Mutations in a minibinder against an HNH nuclease domain-containing protein

The target was an HNH nuclease domain-containing protein from Rhodospirillales.

Target sequence: MDERKLKPGDPKLLAISQQGRCFYCGEPVGAKATYDHFIPQCYGGIDDIANIVLSHRRCNILKGDRLPTPDEIDSFLTLRRNARLPVWPPILALADAEEGEEWIVVARAVAAEGGWKG

Starting binder sequence: MSFFNEDVFIPMSDEEVRDAKDHLFMLLEIRRILRRFLKTGKPSEKQRKEAKELIKILKEGIRFYAKNDARNL

Computed backbone of the complex, before any changes:
């Protein structure tokens, strides 16, 4: 966790988006909250509020460097939307985009192949 | 030949359409991150397995949201 990458207002924005609760267990975090990379840096996740969730230290340690589950991905998007924060269509738009396909074209090609698990 | 072959669909609101597009883009971006990691990173055996498994799951979500978006275009 490198707090130098968070801007002065970022902790407040994270708290608003999560109603002061831990992303993983849903219980209040209090003043000693930790900041966890949603996509771990070892997988290429960036050090930006777009990739940070608020959590308990213990929950952060238990999560470790695992990738998020589908439910956690849905929760992540929902929480940011409900807080009326700008939705970042590309979580890593701040990183380099190496595939330049228009999302509409990709969406149509993928739609020919089936549906989501839920 | 059918002159009336369209299914009846309940239209999504503008906000629901926007939410679906945002979800689709989020899934596409996560897939791009993982593909880049597999291509140019130095994945351990465990990391490679985890990344490939999530990419497989992401394909299902991408298909779901792309299908819903295409029906509203």

All structures and binding outcomes here are predictions from computer models, not measurements.

Step 1 applied His23Ile to the starting binder, the first reference. His23, in helix 1, rested against target Leu77. The predicted effect was strongly negative, and the mutation was dropped. The variant could not be placed reliably on the target, so its contacts were unknown. The site may suit a flat, polar ring better than a branched hydrocarbon.

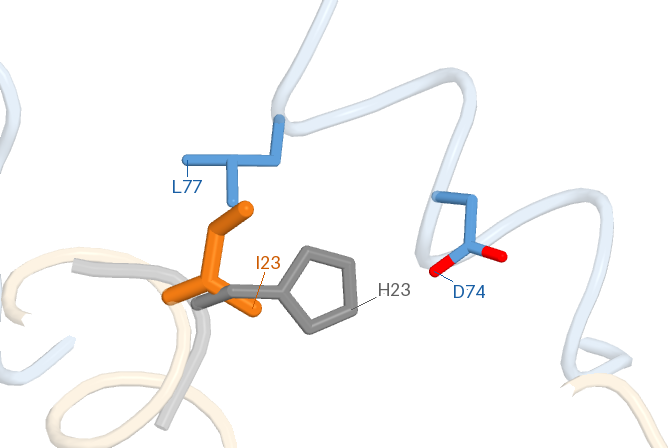
His23Ile overlaid on the reference pose, with the old side chain gray, the new one orange, and target Asp74 and Leu77 blue. Only one of the repeated predictions is pictured each time, with dashes for its possible hydrogen bonds; the text goes by what most predictions agree on, which may be fewer bonds.

Step 2 was Phe25Leu+Arg31Met, both in helix 1. Phe25 lay against target Trp103, while Arg31 had no consistent partner. The pair had a large negative predicted effect and left the binding mode uncertain. Losing an aromatic ring may have mattered, as may losing a positive charge, but the two could not be separated.

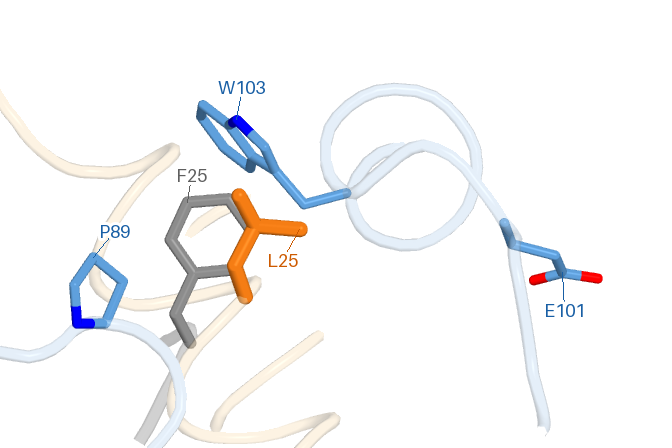
Phe25Leu overlaid on the reference pose, near target Pro89, Glu101 and Trp103.

Step 3, Lys21Trp, replaced another helix 1 residue that touched target Trp103. The prediction was sharply negative, with no dependable model of the complex. A rigid indole may not have fitted where the flexible lysine had.

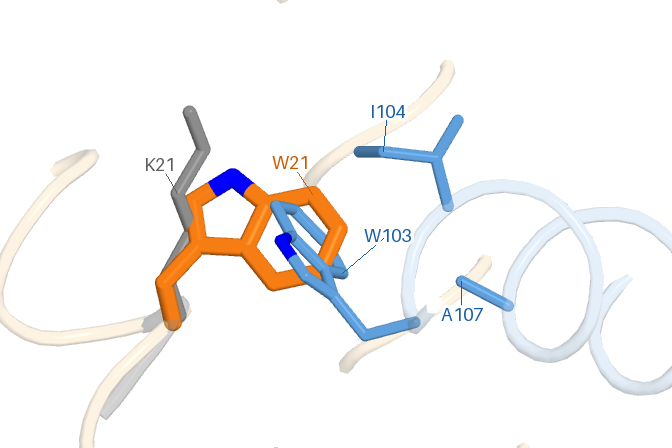
Lys21Trp on the reference pose, beside target Trp103, Ile104 and Ala107.

Step 4 tested Leu28Ser+Leu73Met. Leu28, in helix 1, grazed target Trp103 and Val106, and Leu73, in the binder's terminal loop, made no lasting contact. The predicted effect was large and negative, and no clear pose emerged. Serine offers less hydrophobic surface and favors helices less than leucine, a plausible cause, although neither mutation was tested alone.

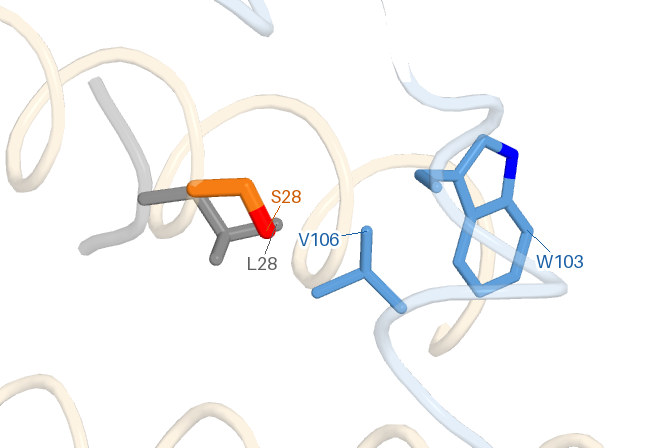
Leu28Ser on the reference pose, with target Trp103 and Val106.

In step 5, Ile62Thr altered a helix 2 residue that only brushed target Trp116. Predicted binding responded very negatively, and the starting design remained the reference. There was no trustworthy pose to inspect, and so slight an original contact did not explain the loss. Isoleucine may have supported the binder's own fold.

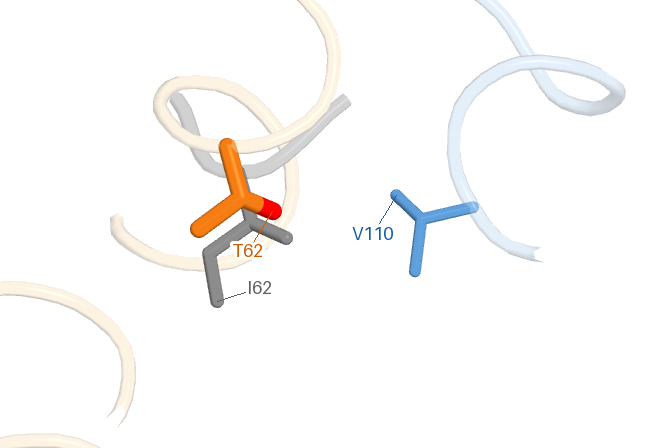
Ile62Thr superimposed on the reference pose, with target Val110.

Step 6 was Asp69Val, near the end of helix 2, where the aspartate lay against target Trp103. The predicted effect was positive, and this variant became the reference. Val69 itself only skimmed target Val110, but the whole binder shifted. Its Arg31 and Arg35 gained salt bridges to target Glu101 and Glu98, respectively, and its Leu54 reached target Ile73, while its Ala66 left target Val110. Removing a charge from beside a hydrophobic surface probably allowed a better overall fit.

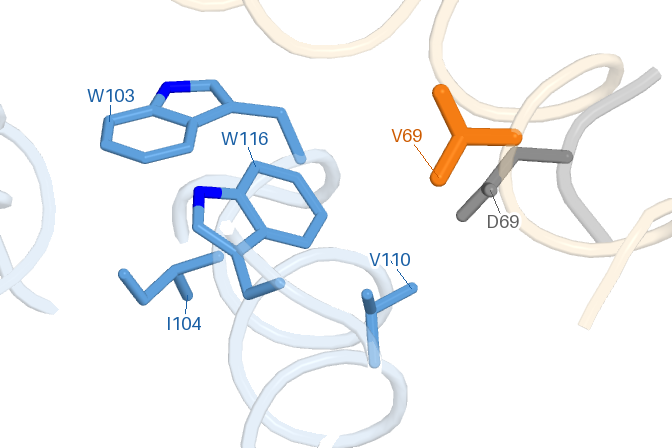
Asp69Val with target Trp103, Ile104, Val110 and Trp116.

Step 7 introduced Gln47Glu in helix 2, where the glutamine leaned on target Tyr43. Against the new reference, the predicted effect was strongly negative, and the complex was no longer well defined. The two side chains are almost the same shape, so the added charge or the lost hydrogen-bond donor was the likely cause.

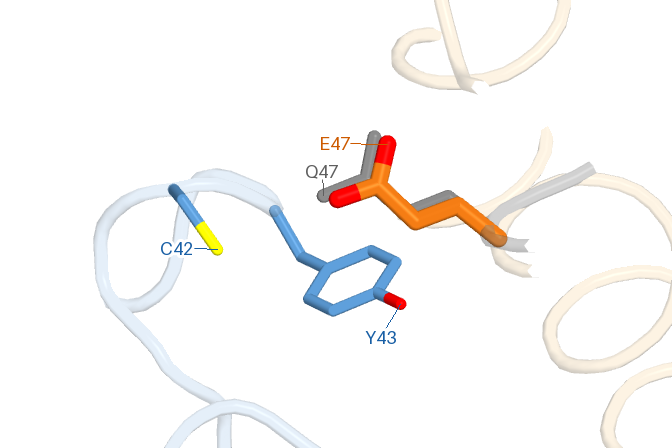
Gln47Glu on the reference pose, beside target Cys42 and Tyr43.

Step 8, Met26Lys, changed a helix 1 residue nestled against target Phe76, Leu77 and Trp88. A large negative effect was predicted, and the variant found no convincing position. Lysine presumably brought a charge into a hydrophobic patch, where shedding its surrounding water would be costly.

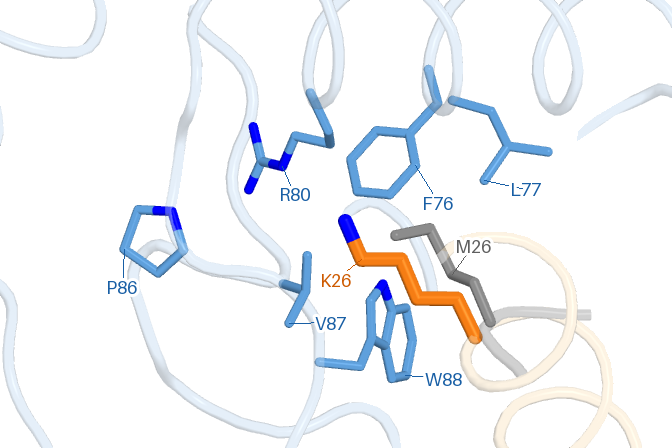
Met26Lys on the reference pose, among target Phe76, Leu77, Arg80 and Trp88.

Step 9 was Leu28Lys. In the shifted pose, this helix 1 leucine packed against target Trp103. The predicted effect was heavily negative, and the reference stayed. No reliable contacts were available, but together with the earlier serine variant, the result suggested that position 28 needs a hydrophobic side chain.

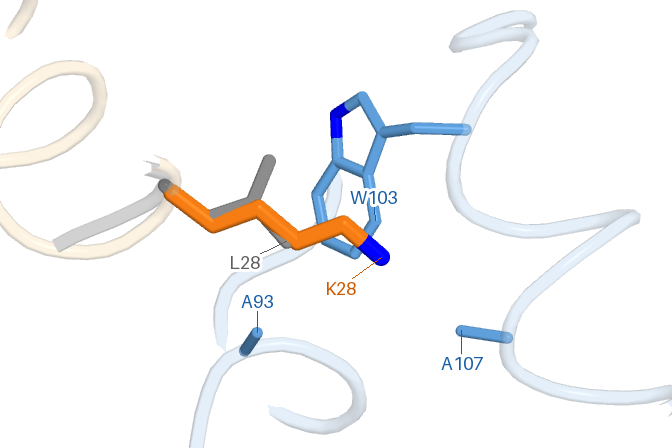
Leu28Lys overlaid on the reference pose, with target Ala93, Trp103 and Ala107.

In step 10, Leu27Tyr replaced a helix 1 leucine in marginal contact with target Ile73 and Leu77. The mutation had a positive predicted effect and was carried forward with Asp69Val. Tyr27 settled against target Ile73 and hydrogen-bonded to target Asp74, although binder Arg63 lost a salt bridge to target Glu102. Tyrosine seemed to suit this mixed surface, offering a ring to the hydrophobic residue and a hydroxyl to the acid.

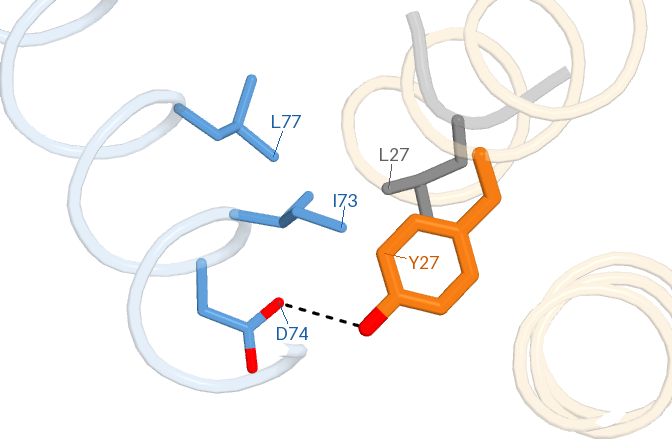
Leu27Tyr with target Ile73, Asp74 and Leu77.

Step 11, Glu29Asp, shortened a helix 1 side chain that rested on target Trp88. The predicted effect was about neutral, so the reference was kept. Asp29 still touched that tryptophan, and binder Arg36 gained packing and a salt bridge with target Asp96, to no evident benefit. Glutamate's extra length appeared unnecessary.

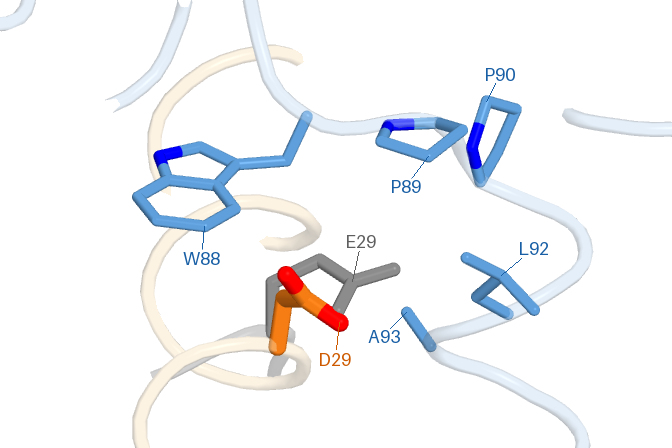
Glu29Asp near target Trp88, Pro89 and Pro90.

Step 12 tried Glu29Leu, removing the charge from the same contact with target Trp88. Predicted binding was essentially unchanged, and the mutation was not retained. Leu29 touched target Leu92 and Ala93 as well as Trp88. Binder Arg32 and Arg36 formed salt bridges to target Asp96, while binder Met26 lost contact with target Trp88. The gains and loss may have cancelled, or position 29 may simply be tolerant.

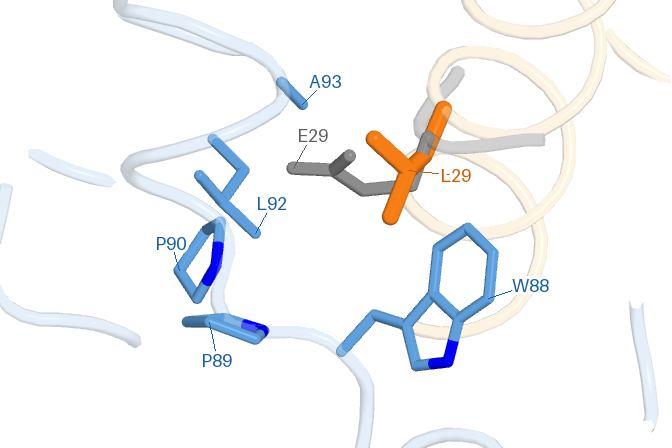
Glu29Leu near target Trp88, Leu92 and Ala93.

Step 13 was Lys21Arg. By then the helix 1 lysine lay against target Val110 and formed a salt bridge with target Glu113. The swap was roughly neutral in the prediction and was set aside. Arg21 kept the packing without the salt bridge, suggesting that this ion pair contributed little.

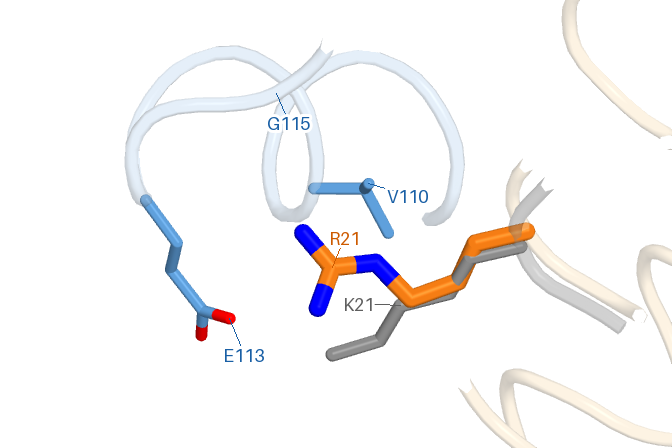
Lys21Arg with target Val110, Glu113 and Gly115.

Step 14 combined Asp22Leu+Met26Gly in helix 1. Asp22 touched target Leu77 and Trp116 and paired with target Arg81, while Met26 contacted target Phe76, Leu77 and Trp88. The predicted effect was positive, and both mutations entered the reference. Leu22 packed against target Arg81, Trp116 and Gly118, whereas Gly26 made only faint contact with target Leu77 and Trp88. Binder Glu15 gained a salt bridge to target Arg81, and binder His23 and Leu24 reached target Asp74 and Ala107, respectively. Leucine may have improved hydrophobic packing while glycine let the helix sit closer, but neither could be credited alone. The result also implied that the earlier trouble with Lys26 came from lysine itself more than from losing methionine.

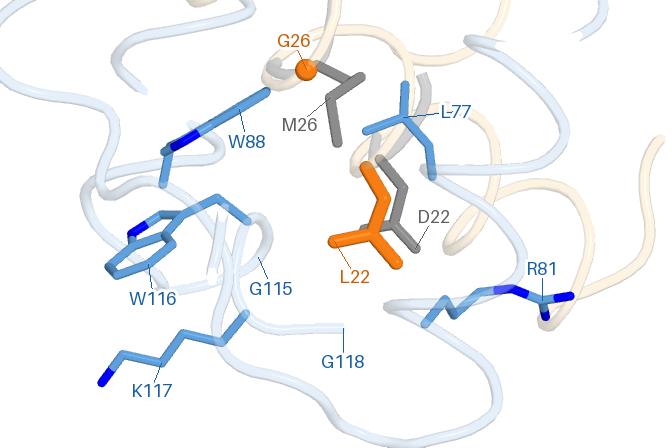
Asp22Leu+Met26Gly with target Leu77, Arg81, Trp88, Trp116 and Gly118.

Step 15 tested Lys21Val+Leu22Ile, neighbors in helix 1. Lys21 touched target Val110, and Leu22 touched target Arg81, Trp116 and Gly118. Little net effect was predicted, and the reference stood. Val21 met target Ala107, while Ile22 kept only target Arg81. Binder His23 gained target Thr78, but binder Phe25 lost target Pro90 and Leu94, and binder Arg31 lost its salt bridge to target Glu101. The contacts did not explain why these losses cost so little.

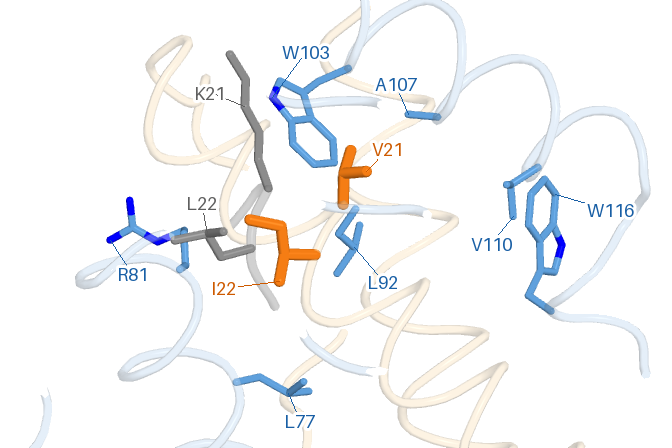
Lys21Val+Leu22Ile with target Arg81, Ala107, Val110 and Trp116.

Step 16 was Gln47Leu+Ile62Arg in helix 2, where Gln47 contacted target Tyr43 and Ile62 contacted target Trp103. The pair was rejected for a strongly negative predicted effect, and it gave no credible pose. Either the lost amide or the bulky new charge could have been responsible, since both positions had been sensitive to single mutations.

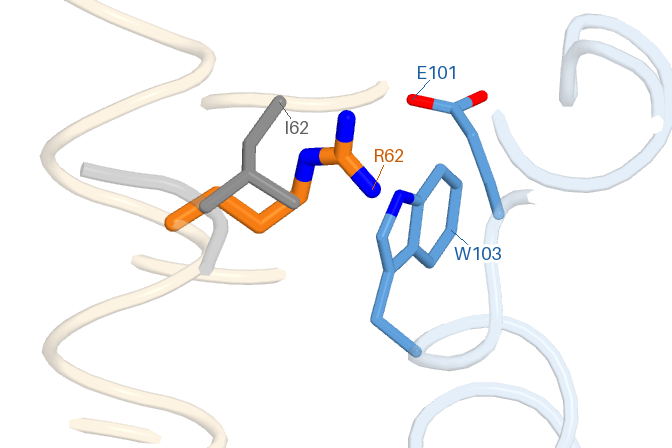
Ile62Arg on the reference pose, beside target Glu101 and Trp103.

The best design overall came from step 14 and carried Asp22Leu+Met26Gly+Leu27Tyr+Asp69Val. Relative to the start, the predicted effect was strongly positive, and the interface was modelled with confidence.

Final binder sequence: MSFFNEDVFIPMSDEEVRDAKLHLFGYLEIRRILRRFLKTGKPSEKQRKEAKELIKILKEGIRFYAKNVARNL

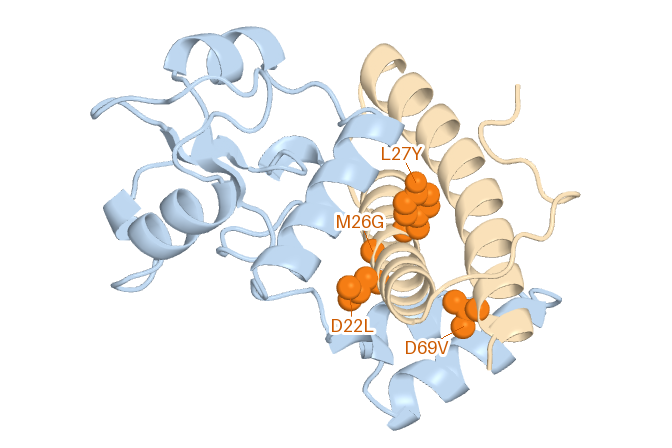
The whole final complex, with the target pale blue, the binder pale orange, and side chains that differ from the start as orange spheres.

Against this target, the predictions favored a largely hydrophobic helix 1 face supported by helix 2. In the final model, binder Phe25 sat among target Pro90, Leu94, Ala107, Val110, Ala111 and Trp116. Binder Leu28 and Ile62 covered target Trp103, and binder Val69, preferred over aspartate, met target Val106. Binder Ile30, Leu34 and Phe37 extended the packing toward target Ile39 and Tyr43, though they were never varied.

Where the surface was mixed, the predictions favored binder His23 and Tyr27 beside target Asp74 and Leu77, and neutral, polar Gln47 against target Tyr43. They also favored Leu22 together with Gly26 in the binder. Complementary charges accompanied this packing, with binder Glu15 and Asp19 facing target Arg81, and binder Arg31, Arg35 and Lys59 facing the target's acidic Asp96, Glu98 and Glu101. Further salt bridges did not necessarily help.

Binder position 29 accepted an acid or leucine, and position 21 accepted arginine or, alongside Ile22, valine. The predictions argued against lysine at 26 or 28, glutamate at 47, isoleucine at 23, threonine at 62 and, at least in the starting pose, tryptophan at 21.